# Nanobody edits against an Aliikangiella DUF1810 protein

A leucine on a target helix lies at the center of this site, where the starting nanobody's CDR2 and CDR3 converge. The target is a DUF1810 domain-containing protein from Aliikangiella. All structures and binding outcomes here are computed predictions, and none is measured by experiment.

Target sequence: MKSSNKDYNLERFKIAQDKCYHKVKAELSTERKLTHWMWYIFPQVYGLGQSATAQFYSIKSLPEANAYWRDPLLAGRLKECCQLLIDARETNITKIMGSPDDLKLCSSMTLFDHVIDNNSVFKLVLEKYYNASADPLTLEKIASWNAASE

Starting nanobody: QVQLQESGGGLVQPGGSLRLSCAASGFTLSKYLMGWFRQAPGKEREFVAASRGFGGITNYADSVKGRFTISTDNAKNTVYLQMNSLNSGDTAVYYCAAKTYRGYSDLSNFPAEYWGQGTQVTVSS

Structure prediction before any mutation:
Amino acid sequence: MKSSNKDYNLERFKIAQDKCYHKVKAELSTERKLTHWMWYIFPQVYGLGQSATAQFYSIKSLPEANAYWRDPLLAGRLKECCQLLIDARETNITKIMGSPDDLKLCSSMTLFDHVIDNNSVFKLVLEKYYNASADPLTLEKIASWNAASE
Amino acid sequence: QVQLQESGGGLVQPGGSLRLSCAASGFTLSKYLMGWFRQAPGKEREFVAASRGFGGITNYADSVKGRFTISTDNAKNTVYLQMNSLNSGDTAVYYCAAKTYRGYSDLSNFPAEYWGQGTQVTVSS
């Protein structure tokens, strides 16, 4: 059933998150992102970020996105971070995340909402902060994955 | 090629409102960051507002926050700037601007690639 972890190298996320996850939760709880963790806390599709770091932590396929969500630690952390944003009193995501991380969050929520079943915490984030709009560049990337995998 | 055409400028009294439009052609808004800049006589062009073509993500210069609103109509391929509570400091030529969204760009650092011709806004009593 399962590709080994080395097929997607999910450890790259765990290693990065383990160093700073308590800080990530603190910043989200106080509604102000202050440090640099966007790429491995809210992963995005390959091709939107240009830096080596953005490319290293990018999600490159539907099976990788599903593997991320099936990992109990990664899924639990992603859900917890989303819940902190859902519970926030601030409604302007740019004030919480800053620019361009406000754009990156939309892309990440679009990715996981698209490839994960309904009742999604990701849809709730999109509804609260993005007028229920999806990131069209992320949807284009996902569509290209579907064409290639067929 | 990308073309931007502003309209809606004019003379308005202090405290009044004005809505600028920027019709875009040669691209779809969802693939561009869109913005407004302004230039008063003898001053440098300054950032006013920026938006993605979707999702409500915006940024504003401090001098206009709470008074100006940038918005988009993807069906008309048009960007708007609603300007309320205008004062004499808002008198300027207003330019529509666009930048290709190839990846994430900081809305506060908006190095525009395309510019409109500008529309004059004059606030006088």

Numbering is sequential along each chain, with no antibody scheme. Target residues are always labeled as such, and all others belong to the nanobody. Each variant is built on and compared with the incumbent, the best design so far.

1. Y101R+D106R, both in CDR3, is disfavored by the calculation. In the starting design, Y101 rests against target L137 and D106 grazes target S99. The variant has no reliable placement, so its contacts are unknown. Two more arginines near R102 may concentrate too much positive charge in the loop.

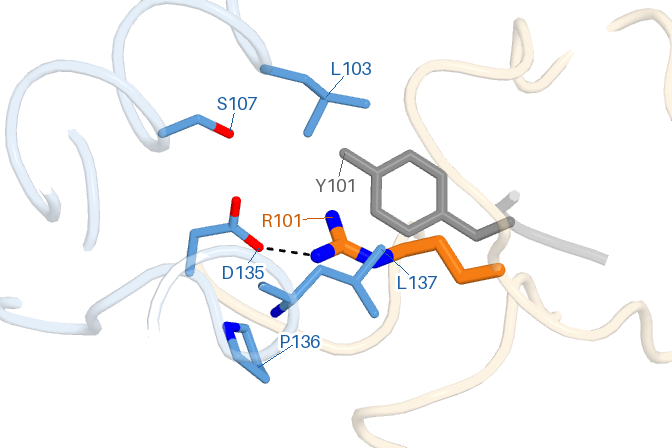
Y101R near target L103, D135 and L137, with the old side chain in gray, the new one in orange and target residues in blue. Each close-up shows one of several predicted models, with close polar atoms joined by dashes; the text counts only contacts that most of the models share.

2. Y104V+D106T comes out behind in the prediction. Y104 of CDR3 hydrogen-bonds to target Q44 and S107 and nestles among target L48, G49, P100, L103 and K104. The new binding geometry is uncertain, but valine lacks both the reach and the hydroxyl for this role, a likelier cause than the edit at peripheral D106.

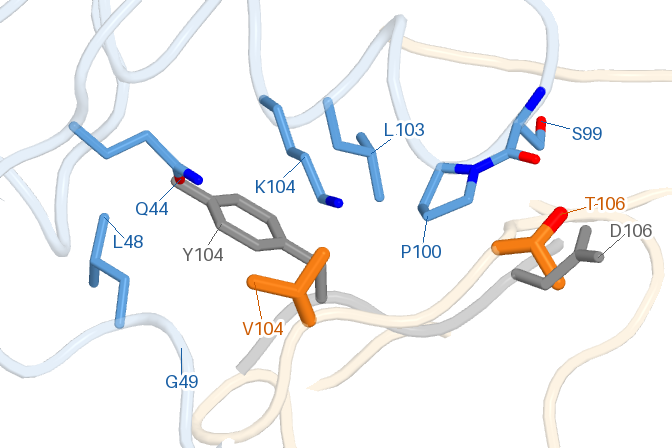
Y104V+D106T with target Q44, L48, S99, P100 and L103.

3. For Y101K+Y104S, predicted affinity is lower. Both CDR3 rings that meet the target are removed, and no dependable complex emerges. Serine keeps a hydroxyl but is probably too short to carry it to target Q44 and S107, although the lysine may share the blame.

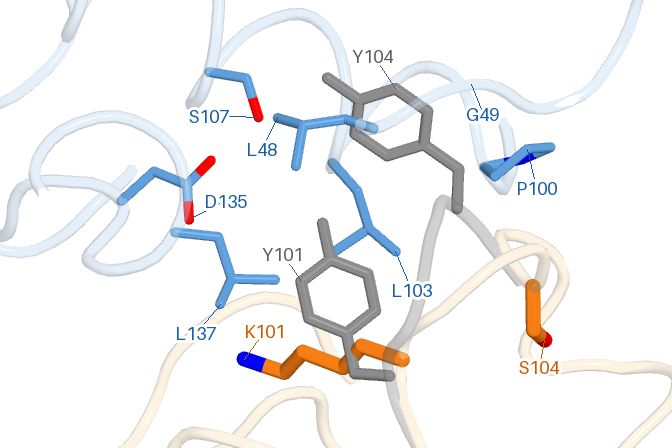
Y101K+Y104S laid onto the earlier design's pose, beside target L48, L103, S107, D135 and L137.

4. T58P+Y101F is expected to hurt. T58 in CDR2 only brushes target T94, while Y101 lies against target L137. Proline could distort the CDR2 backbone, and phenylalanine gives up a hydroxyl, but neither explanation can be checked because the variant's position on the target is unresolved.

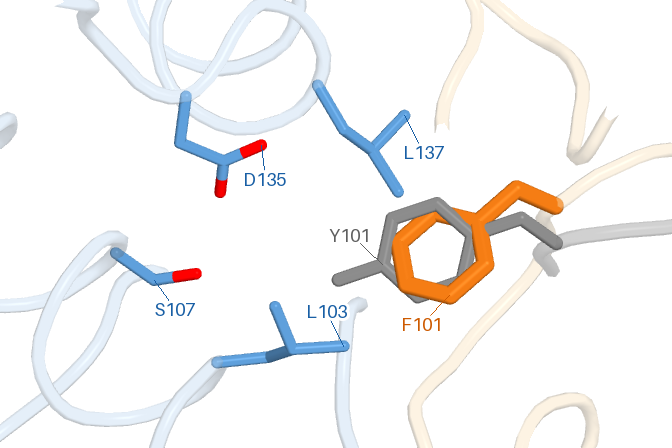
Y101F beside target L103, S107, D135 and L137.

5. F54N, in CDR2, is expected to reduce affinity. The phenylalanine covers target C106, A134, D135 and P136. The asparagine cannot be placed with confidence, but this lone edit suggests that the patch prefers a broad nonpolar face to a small amide.

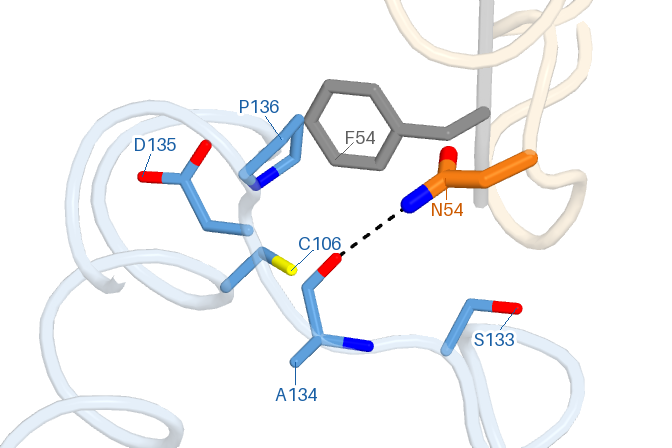
F54N with target C106, A134, D135 and P136.

6. G103S leaves the prediction about level, and the starting design remains the incumbent. This CDR3 glycine makes only glancing contact with target L48. Serine brings no evident benefit, and the modelled complex is too uncertain to show what it touches.

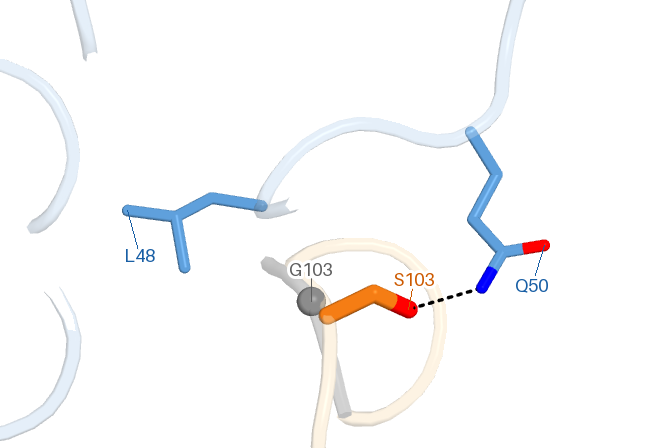
G103S near target L48 and Q50.

7. R52Y+R102E comes out far ahead in the prediction and becomes the incumbent. In CDR2, Y52 leans on target L103 as the arginine did, and a ring plausibly suits that leucine better. In CDR3, E102 just reaches target L137, where R102 had no steady partner. Elsewhere, F54 gains contact with target L103 and Y101 gains a hydrogen bond to target D135, while Y104 loses its packing against target P100. Better packing and reduced positive charge may both contribute, and the two edits cannot be separated.

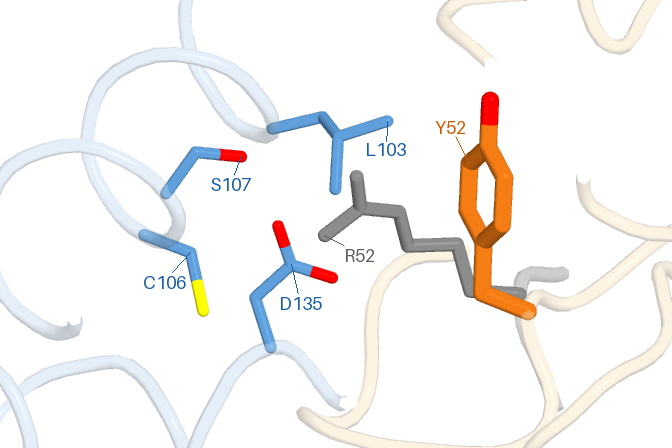
R52Y with target L103, C106, S107 and D135.

8. F54L+Y101F is strongly disfavored by the calculation. In the incumbent, F54 spans target L103, C106, D135 and P136, and Y101 hydrogen-bonds to target D135. No trustworthy arrangement is found for the variant. Leucine offers less flat surface and phenylalanine has no hydroxyl, so both edits may loosen the modelled hold on the same target loop.

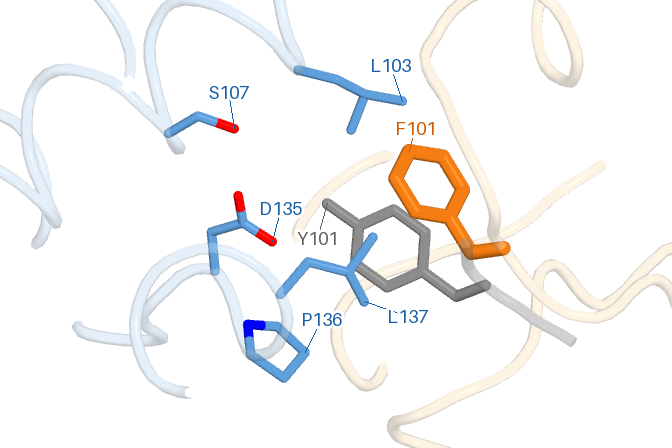
Y101F among target L103, D135, P136 and L137.

9. With I57N+G103A, predicted affinity is much lower. I57 in CDR2 sits against target D102, L103 and Y130, whereas G103 only skims target L48 and L137. The new contacts cannot be assigned. Asparagine may be too polar for the isoleucine's niche, and alanine may restrict a bend in CDR3.

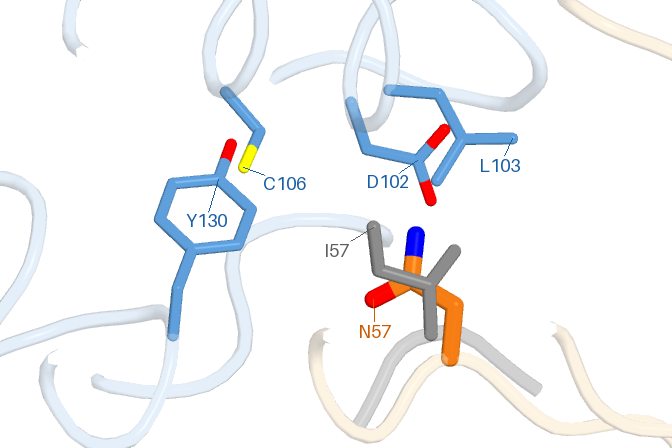
I57N with target D102, L103, C106 and Y130.

10. K31T+Y101R is favored by the calculation, and both edits are carried forward. In CDR1, position 31 trades a salt bridge with target E140 for packing against target L137. R101 replaces the tyrosine's hydrogen bond to target D135 with a salt bridge and lies along target L103 and L137, a good match for a long side chain with a charged tip. D106 gains a hydrogen bond to target S99, and F54 picks up target A134. Y104 regains target P100 but loses a backbone hydrogen bond with target L48. Y101R also appears in variant 1, so the companion edit or the background seems to matter.

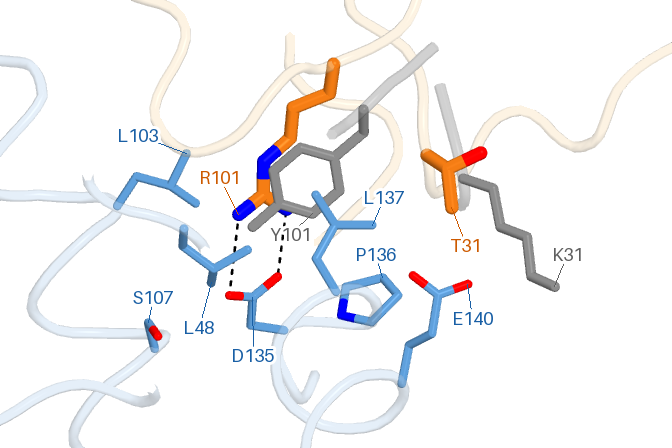
K31T+Y101R with target L103, D135, L137 and E140.

11. F54Y+Y104M is expected to reduce affinity sharply. Methionine cannot reproduce the tyrosine's hydrogen bonds to target Q44 and S107, and an added hydroxyl at 54 may crowd the patch around target A134 and P136. Both readings are tentative, since the variant settles into no convincing binding mode.

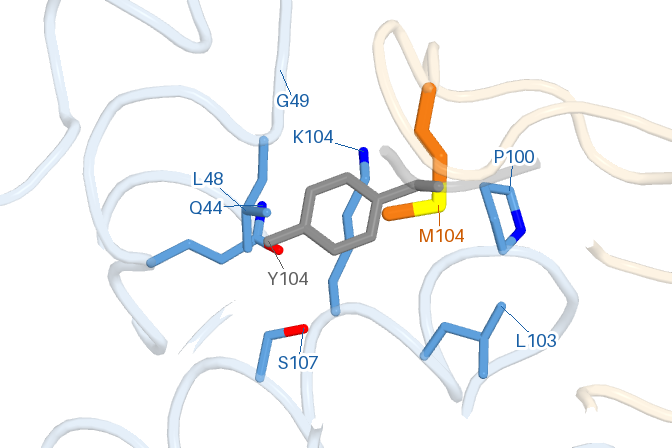
Y104M among target Q44, L48, P100, L103 and S107.

12. A112P is expected to enhance affinity and joins the incumbent. Neither alanine nor proline at this CDR3 position keeps in contact with the target, so the contacts do not explain the gain. Proline may stiffen the loop in a shape suited to binding.

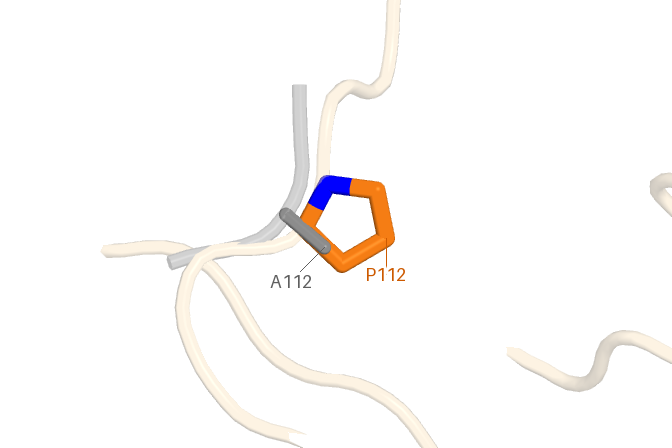
A112P, with no target residue close enough to be drawn.

13. I57T+D106E falls far behind in the prediction. T57 keeps contact with target D102 but loses target L103 and Y130. E106 moves onto target P100, giving up the hydrogen bond to target S99, and F54 loses target A134. The smaller, more polar threonine probably underfills its niche, though the lost hydrogen bond could matter too.

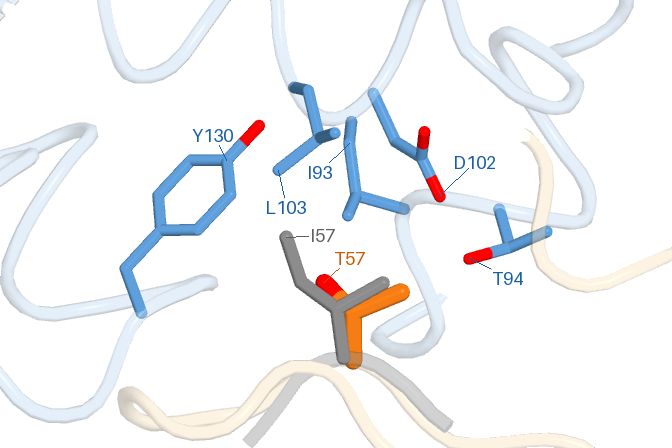
I57T with target T94, D102, L103 and Y130.

14. Y52F+L107Y is heavily disfavored by the calculation. F52 still meets target L103. In CDR3, Y107 turns a marginal touch on target S99 into packing against target S99 and L103, plus a hydrogen bond to target D102. However, F54 and R101 both lose target L103, and F54 also loses target A134. The bulky tyrosine may displace better partners from the central leucine, although the missing hydroxyl at 52 cannot be ruled out.

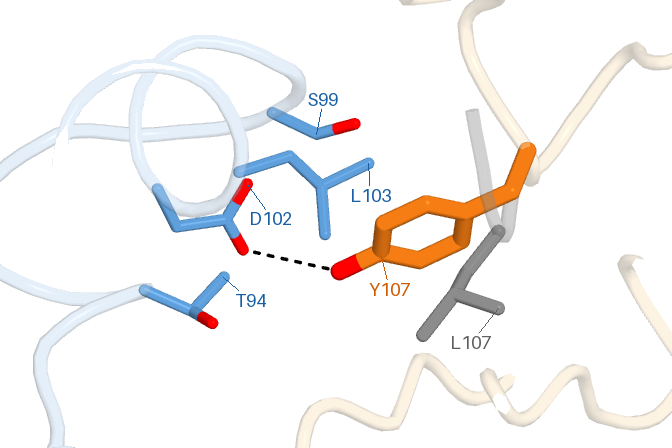
L107Y beside target T94, S99, D102 and L103.

15. I57L+L107I is expected to hurt considerably. L57 retains target L103 and Y130 but loses target D102, I107 has no lasting contact, and F54 slips off target A134. Both edits preserve size and hydrophobicity, which points to side-chain branching as the likely issue.

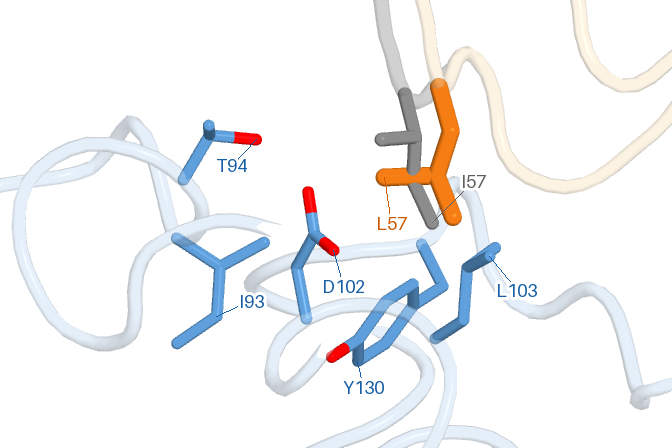
I57L near target I93, D102, L103 and Y130.

16. Predicted affinity for G55E+I57L is far lower. Here L57 keeps the isoleucine's partners, and E55, like the CDR2 glycine it replaces, only skirts target Y130, N131 and S133. F54 again loses target A134. These modest changes hardly account for so large a drop. The turn may need glycine's flexibility, or leucine may fit poorly despite touching the same residues.

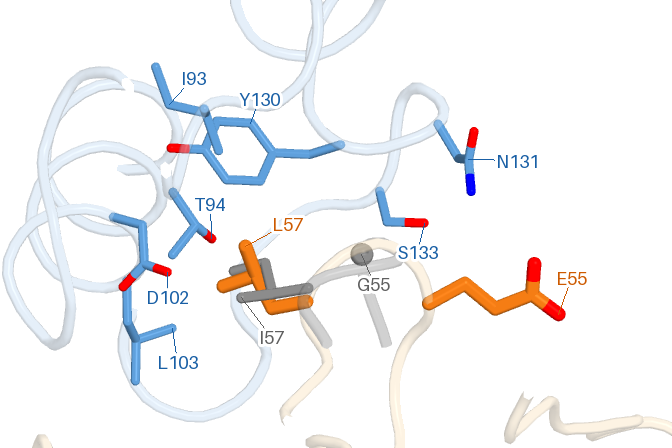
G55E+I57L with target D102, L103, Y130, N131 and S133.

17. T100K+D106R comes out ahead in the prediction and becomes the incumbent. Position 100 in CDR3 has no steady target contact before or after. Where D106 engaged target S99, R106 hydrogen-bonds to that residue's backbone and rests on target P100. Arginine's reach may suit this loop, but an indirect effect of K100 is possible. Both edits of variant 1 are now present, perhaps tolerated because R52Y+R102E has removed other positive charges.

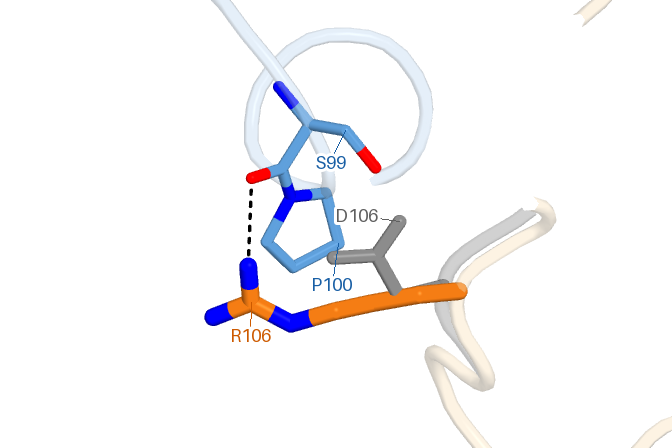
D106R beside target S99 and P100.

The best design overall is variant 17, which carries K31T+R52Y+T100K+Y101R+R102E+D106R+A112P. It comes out far ahead of the start in the prediction, and its interface is modelled with confidence.

Final nanobody: QVQLQESGGGLVQPGGSLRLSCAASGFTLSTYLMGWFRQAPGKEREFVAASYGFGGITNYADSVKGRFTISTDNAKNTVYLQMNSLNSGDTAVYYCAAKKREGYSRLSNFPPEYWGQGTQVTVSS

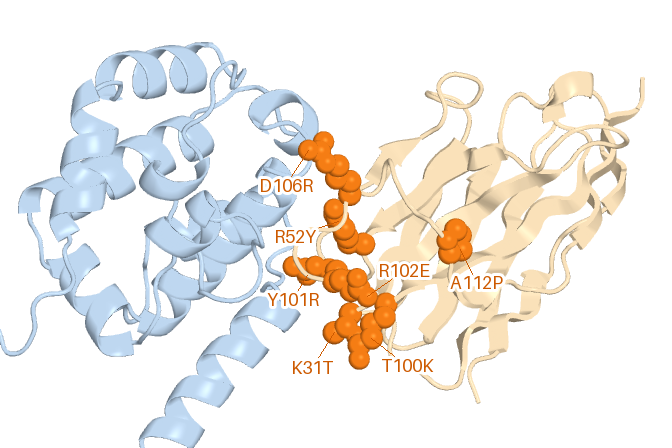
The whole final complex, with the target in pale blue, the nanobody in pale orange and side chains that differ from the start as orange spheres.

The predictions favor a binder that surrounds target L103 with aromatic and aliphatic side chains and adds polar bonds around them. In CDR2, that means tyrosine at 52, phenylalanine at 54 over target C106 and A134 to P136, and isoleucine at 57 against target D102 and Y130. In CDR3, it means tyrosine at 104 bonding to target Q44 and S107, arginine at 101 pairing with target D135, and arginine at 106 reaching the backbone of target S99. These arginines are favored in designs that already have Y52 and E102. T31 adds packing against target P136 and L137, and proline at 112 is expected to help indirectly.

The predictions disfavor asparagine at 54 and, more broadly, every variant that replaces F54, I57 or Y104, even conservatively, although most of that evidence comes from paired edits. They also argue for caution with proline at 58, glutamate at 55, a buildup of positive charge in the original CDR3, and bulk at 107 that may compete for target L103.